Mutations in a minibinder against an Acidobacteriota DUF4926 protein

The target was a DUF4926 domain-containing protein from Acidobacteriota.

Target sequence: MNFQHIENLLIRYRGQAVAVKTISGGVYEGSITDVTNDYVALKLKNKGSQDDQIVILLHSIESVTALVRE

Starting binder sequence: GSEEEEKGKEYVIVIRIKLDKDGLEIELYIGKYEKPNYRLIRNVDSKEDVEKAFEEFFENIEKMLDEEIRKIIKKALKREKEKVIKKLEKLLQ

All structures and effects on binding were computed predictions, not measurements.

Design 1. The binder's Val12, a loop residue lying against target Thr22, Ile23, Ser24 and Ser60, was mutated to Pro. Versus the starting design, this variant was predicted to bind better, and it was carried forward. Pro12 kept all but the Thr22 contact, and binder Val14 reached target Ile56, although two hydrogen bonds elsewhere were lost. Proline restricts the backbone and may have steadied the entry to the binder's first strand.

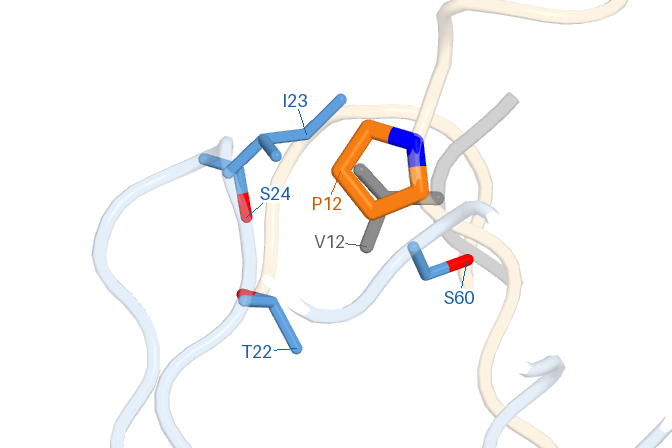
Val12 to Pro beside target Thr22, Ile23, Ser24 and Ser60, with the old side chain gray, the new one orange and target residues blue. These views use one predicted model apiece and draw its polar contacts as dashes; only those that persist from model to model count as bonds in the text.

Design 2. Ile17 to Val was combined with Glu80 to Gln. Ile17, in the first strand, made a backbone hydrogen bond with target Gln53; Glu80, in the second helix, touched target Val55 and lay near Asp34. Predicted binding improved, and both mutations were kept. The backbone bond and Val55 contact persisted, while binder Leu19 paired with the backbone of target Asp51. Removing a negative charge near Asp34 plausibly relieved repulsion, but neither mutation was tested alone.

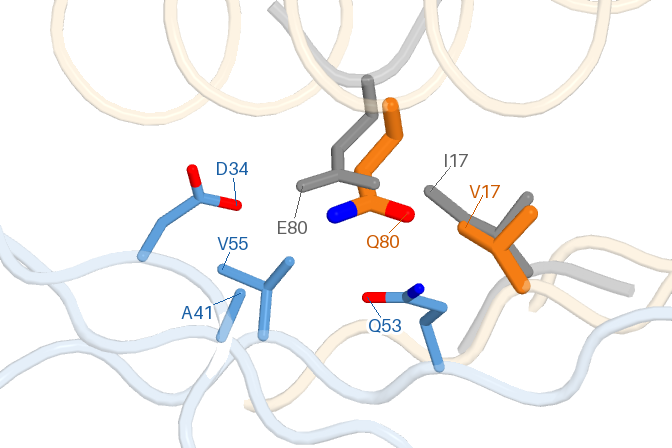
Glu80 to Gln and Ile17 to Val, with target Asp34, Ala41, Gln53 and Val55.

Design 3. Ile13 was mutated to Leu. This strand residue rested on target Leu57 and formed backbone hydrogen bonds with Leu57 and Ser60. Interaction with the target was predicted to be disfavoured, and Ile13 was retained. Leu13 made the same contacts, though binder Pro12 lost touch with target Ser60. Isoleucine's branching near the backbone may suit a strand better, but the contacts gave no clear explanation.

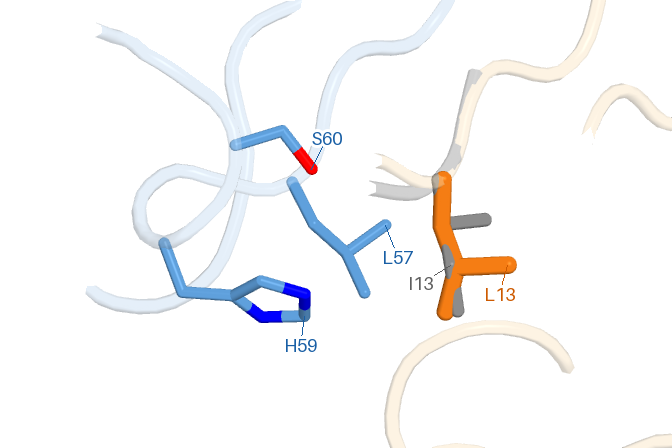
Ile13 to Leu, with target Leu57, His59 and Ser60.

Design 4. Ile13 to Val was paired with Ala76 to Gly. Ile13 contacted target Leu57 and Ser60, and Ala76, in the second helix, sat against target Tyr39. Versus the best design so far, the pair was predicted to bind far worse and was discarded. No reliable bound arrangement emerged, so contacts could not be assigned. Both mutations removed nonpolar bulk, and glycine tends to loosen helices; either could have contributed.

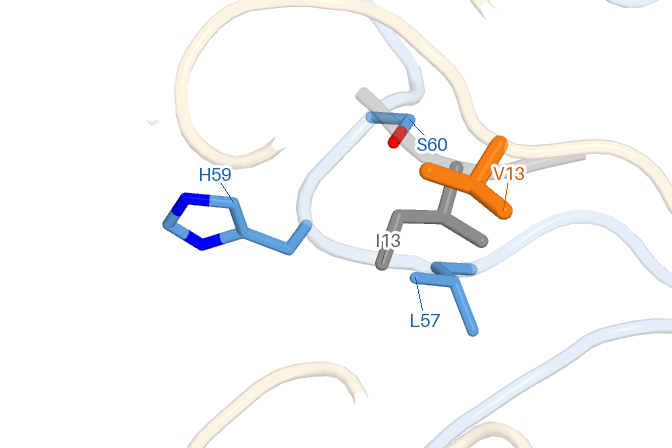
Ile13 to Val, with target Leu57, His59 and Ser60.

Design 5. Pro12, which touched target Ile23, Ser24 and Ser60, was returned to Val. Predicted binding was reduced, so proline stayed. Val12 regained target Thr22, but binder Ile13 lost its backbone pairing with target Leu57, and Val14 lost target Tyr28 and Ile56. This supported the inference that proline helped by positioning the adjoining strand.

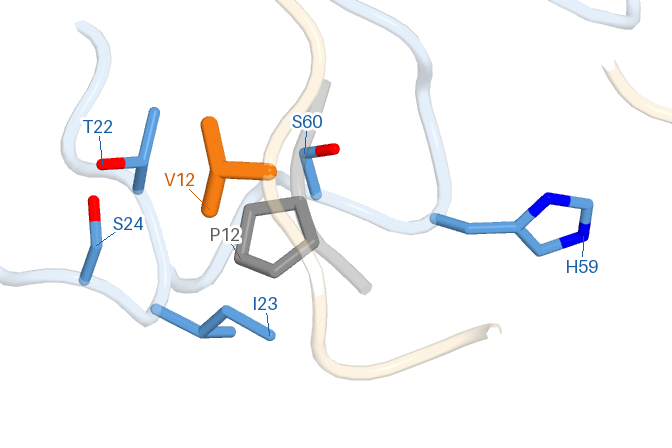
Pro12 to Val, with target Thr22, Ile23, Ser24, His59 and Ser60.

Design 6. Ile15 to Tyr was combined with Lys83 to Arg. Ile15 paired with the backbone of target Val55; Lys83, on the second helix, formed a salt bridge with target Asp34 and hydrogen bonds with Thr33 and Gln53. Interaction was predicted to be strongly disfavoured, and neither mutation was kept. Tyr15 retained the pairing and also leaned on Val55. Arg83 held Gln53 but exchanged Asp34 and Thr33 for a salt bridge with target Asp51. Crowding by the aromatic ring or the redirected charge might have been responsible.

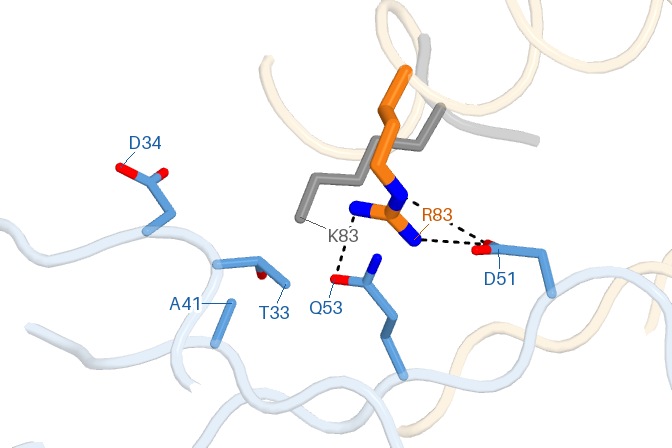
Lys83 to Arg, with target Thr33, Asp34, Ala41, Asp51 and Gln53.

Design 7. Lys32, a binder loop residue with no persistent target contact, was mutated to Glu. Versus the best design so far, this variant was predicted to bind about equally well and was not adopted. Glu32 also stayed clear of the target, which probably explained why reversing the charge mattered little.

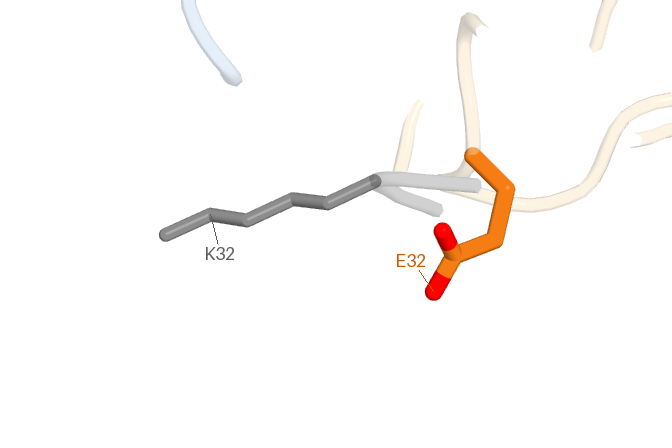
Lys32 to Glu, with the previous binder overlaid on the new pose and no target residue near enough to draw.

Design 8. Ala76, the helix residue against target Tyr39, was mutated to Leu. Predicted binding fell sharply, and alanine was retained. Leu76 touched both Tyr39 and Val55 of the target, but farther along the helix Lys83 lost its hydrogen bond to target Thr33, and Lys87 shifted from target Gln50 to Asp51. The larger side chain probably disturbed how closely the helix could sit.

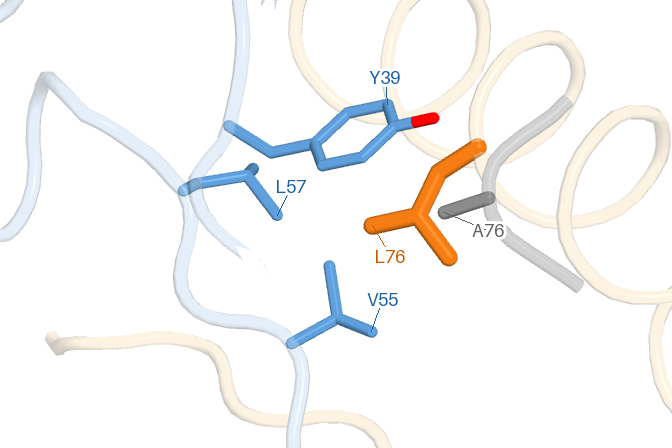
Ala76 to Leu, with target Tyr39, Val55 and Leu57.

Design 9. Lys18 to Arg, Tyr33 to Glu and Glu34 to Lys were introduced together in the binder. Lys18, in the first strand, lay against target Ser49 and Asp52; the two loop residues had no lasting target contact. Interaction was predicted to be essentially unaffected, and the set was not adopted. Arg18 preserved the positive charge beside Asp52 but lost Ser49, and neither new loop residue engaged the target, consistent with the neutral result.

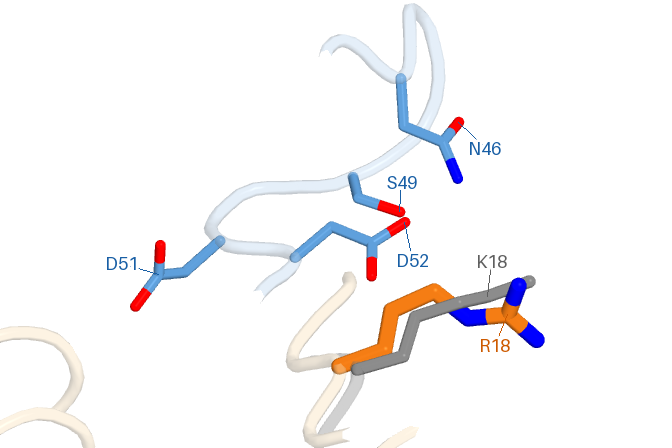
Lys18 to Arg, with target Asn46, Ser49, Asp51 and Asp52.

Design 10. Tyr11, a loop residue whose backbone hydrogen-bonded to target His59, was mutated to Trp. Versus the best design so far, this variant was predicted to bind worse and was dropped. Trp11 lost that bond and only grazed target Ser60. The bulkier ring may have shifted the loop without providing useful packing.

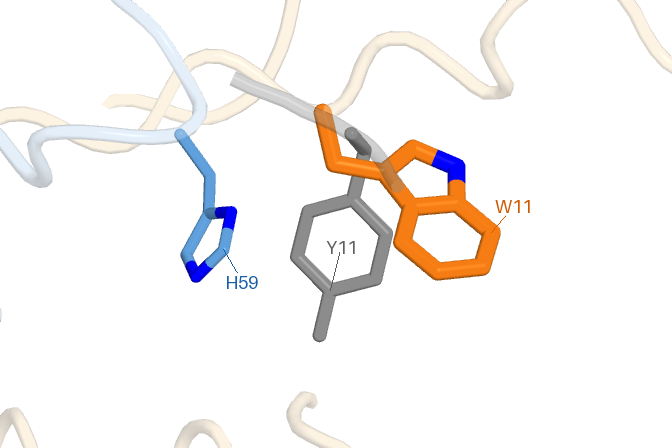
Tyr11 to Trp, with target His59.

Design 11. Glu10, a loop residue that only brushed target Ile23, was mutated to Arg. Predicted binding was about unchanged, and Glu10 remained. Arg10 found no regular partner on the target, suggesting that charge mattered little at this peripheral position.

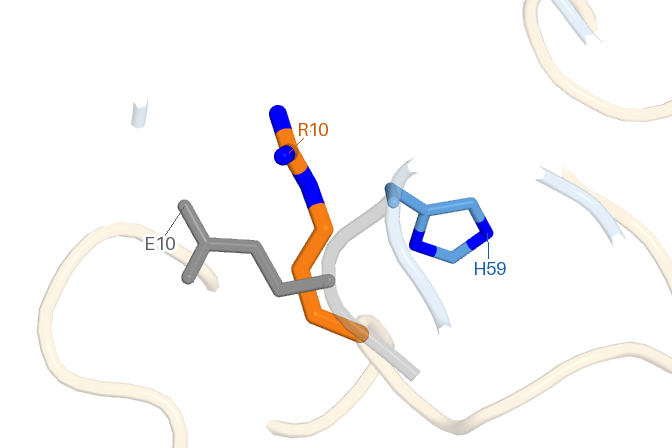
Glu10 to Arg, with target His59.

Design 12. Lys18 to Arg and Tyr33 to Glu were combined with Lys87 to Thr. Lys18 touched target Ser49 and Asp52, and Tyr33 had no stable contact. Lys87, on the second helix, lay against target Gln50 and Asp51 and hydrogen-bonded to the Gln50 backbone. Interaction was predicted to be favoured, and all three mutations were carried forward. Arg18 kept both contacts, Thr87 largely withdrew, and Glu33 hydrogen-bonded to target Thr22, Ser24 and Tyr28, whose hydroxyl groups suit a carboxylate. These bonds may have helped, but Glu33 had not formed them in design 9, so the gain could depend on Thr87 or on keeping binder Glu34.

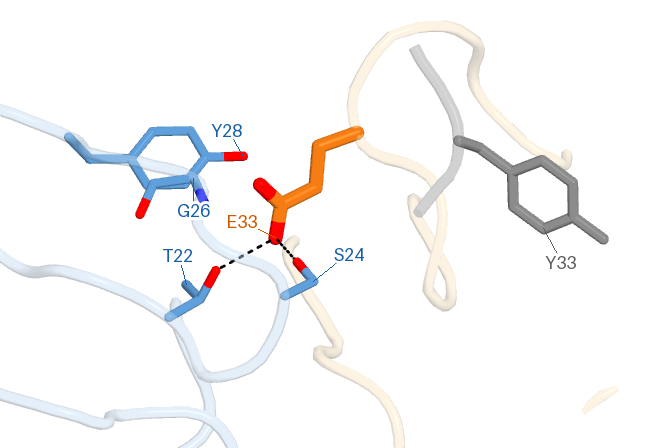
Tyr33 to Glu, with the previous binder overlaid on the new pose, beside target Thr22, Ser24, Gly26 and Tyr28.

Design 13. Tyr11, now only in light contact with target Ile23, His59 and Ser60, was mutated to Gly. Versus the best design so far, this variant was predicted to bind about as well and was not adopted. Gly11 skimmed the same residues. The ring therefore appeared dispensable, although enlarging it in design 10 had been unfavourable.

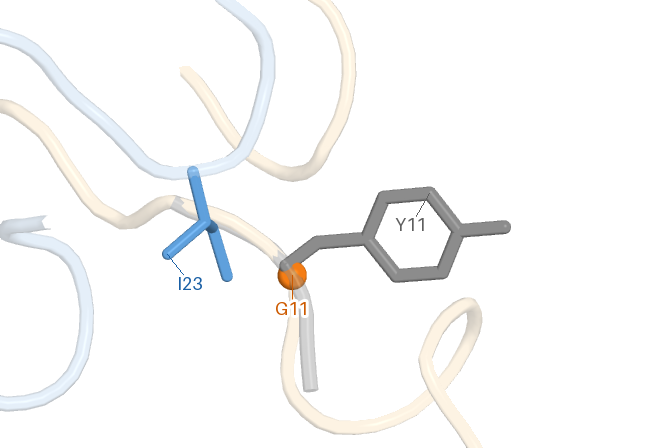
Tyr11 to Gly, with target Ile23.

Design 14. Ser2 to Pro, Lys7 to Leu and Ile13 to Leu were made together. The first two positions lay in a loop without sustained target contact; Ile13 rested on target Leu57 and His59 and bonded through its backbone to Leu57 and Ser60. Predicted binding was roughly unchanged, and the set was not kept. Pro2 and Leu7 remained uninvolved, while Leu13 lost only His59. Given design 3, the cost of leucine apparently depended on the surrounding sequence, for reasons the contacts did not reveal.

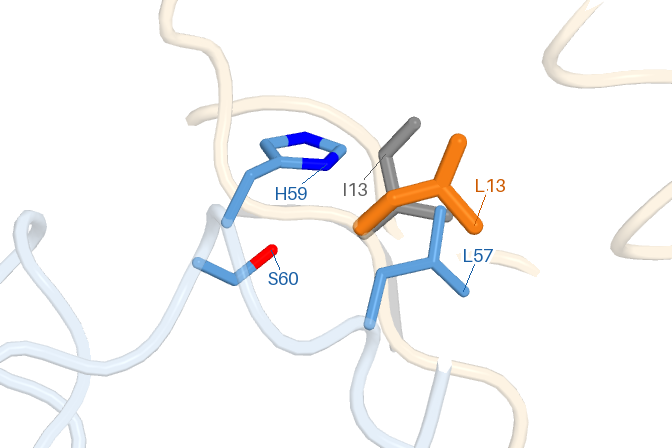
Ile13 to Leu, with target Leu57, His59 and Ser60.

Design 15. Ile13 to Val and Ala76 to Gly were combined with Arg18 to Glu. On the target, Ile13 contacted Leu57, His59 and Ser60, Ala76 met Tyr39, and Arg18 touched Ser49 and Asp52. Interaction was predicted to be disfavoured, and the mutations were discarded. Val13 lost His59, and Gly76 scarcely reached Tyr39. Glu18 gained hydrogen bonds to target Asn46 and Ser49 but placed a negative charge near Asp52. Thinner packing, as suspected in design 4, and repulsion were both plausible causes.

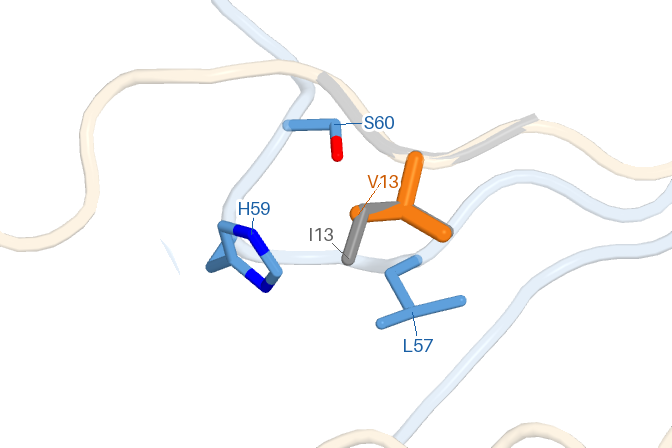
Ile13 to Val, with target Leu57, His59 and Ser60.

Design 16. Pro12 to Ser, Asp20 to His and Gln80 to Trp were combined. Pro12 lay against target Thr22, Ile23 and Ser24, and the loop residue Asp20 against target Ser49; Gln80 touched target Val55 and hydrogen-bonded to Gln53. Versus the best design so far, this variant was predicted to bind far worse and was dropped. Ser12 hydrogen-bonded to Ser24 but lost Ile23, and His20 made only glancing contacts. Trp80 lay against target Ala41, Gln53 and Val55 without the hydrogen bond. A looser loop or a crowded helix could have contributed, but the effects were not separable.

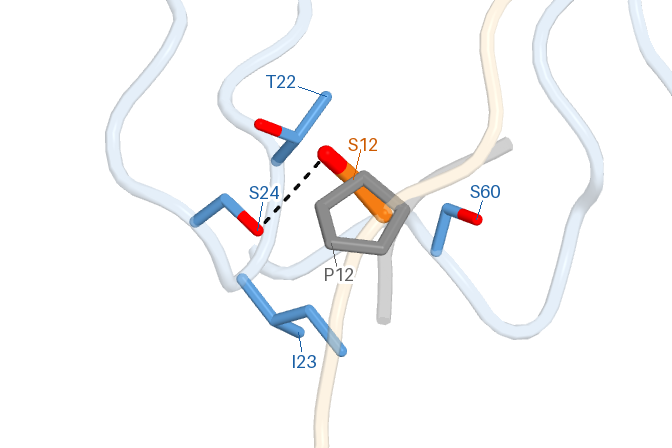
Pro12 to Ser, with target Thr22, Ile23, Ser24 and Ser60.

Design 17. Lys83, salt-bridged to target Asp34 and hydrogen-bonded to Thr33 and Gln53, was mutated to Phe. Predicted binding stayed about the same, and lysine was retained. Phe83 gave up the polar bonds and lay against Thr33 and Gln53. Packing may have compensated, so the lost salt bridge alone was unlikely to explain design 6.

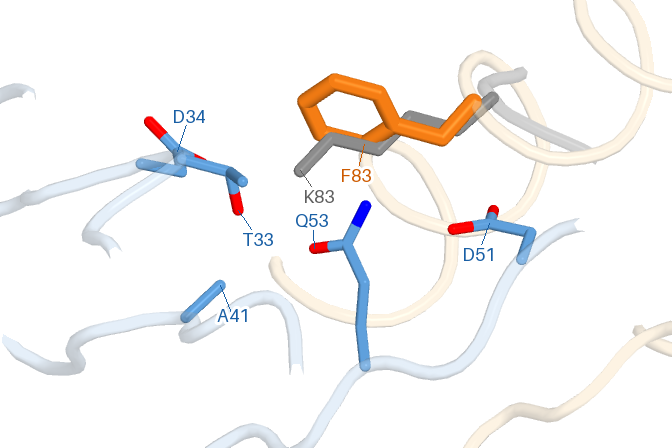
Lys83 to Phe, with target Thr33, Asp34, Ala41, Asp51 and Gln53.

Design 18. Glu10, which now hydrogen-bonded to target His59, was mutated to Asp. Interaction was predicted to be largely unaffected, and the mutation was not adopted. The shorter side chain lost the bond and only brushed target Ile23. As with arginine, the result suggested that this position contributed little.

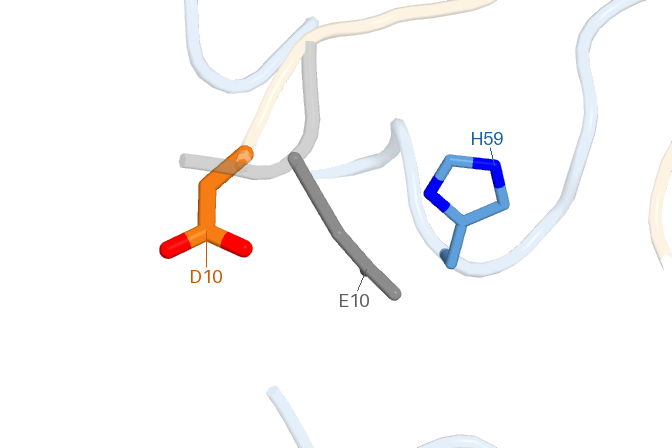
Glu10 to Asp, with target His59.

Design 12 was the best overall, with a confidently modelled interface and far better predicted binding than the starting design. It carried Val12 to Pro, Ile17 to Val, Lys18 to Arg, Tyr33 to Glu, Glu80 to Gln and Lys87 to Thr.

Final binder sequence: GSEEEEKGKEYPIVIRVRLDKDGLEIELYIGKEEKPNYRLIRNVDSKEDVEKAFEEFFENIEKMLDEEIRKIIKKALKRQKEKVIKTLEKLLQ

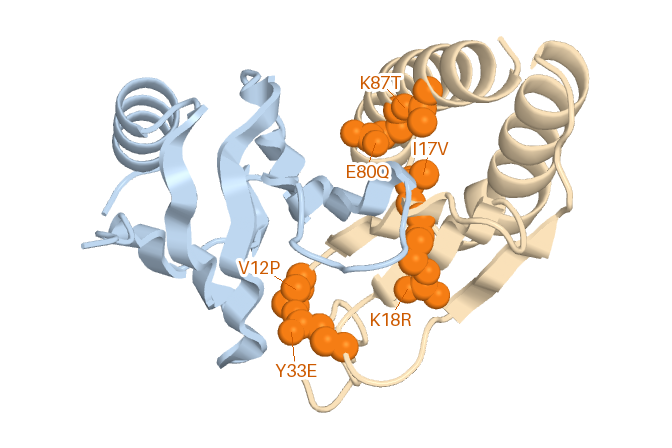
The final complex, with the target pale blue, the binder pale orange and side chains that differ from the start as orange spheres.

The predictions favoured a binder strand whose residues 13, 15, 17 and 19 paired through the backbone with the target from Leu57 back to Gln50. Proline was preferred at the strand's entry, position 12, and isoleucine was the most dependable choice at 13. Binder Arg16 and Arg18 placed positive charge by target Asp52, while Glu33 met the hydroxyl groups of target Thr22, Ser24 and Tyr28, although their individual contributions were not isolated.

Alongside the strand, the favoured helix covered target Leu57 with nonpolar Ile69, Ile72 and Ile73 and set the small Ala76 against target Tyr39. It offered Lys75 to target Asp38, and Arg79 and Lys83 to target Asp34, with neutral, polar Gln80 nearby. Binder position 83 also tolerated phenylalanine, and positions 10 and 32 tolerated charge reversal. The predictions argued against leucine at 76 and tryptophan at 11. Less certainly, because the evidence came from combined mutations, they also argued against large aromatics at 15 or 80, valine at 13 together with glycine at 76, and acidic side chains facing target Asp34 or Asp52.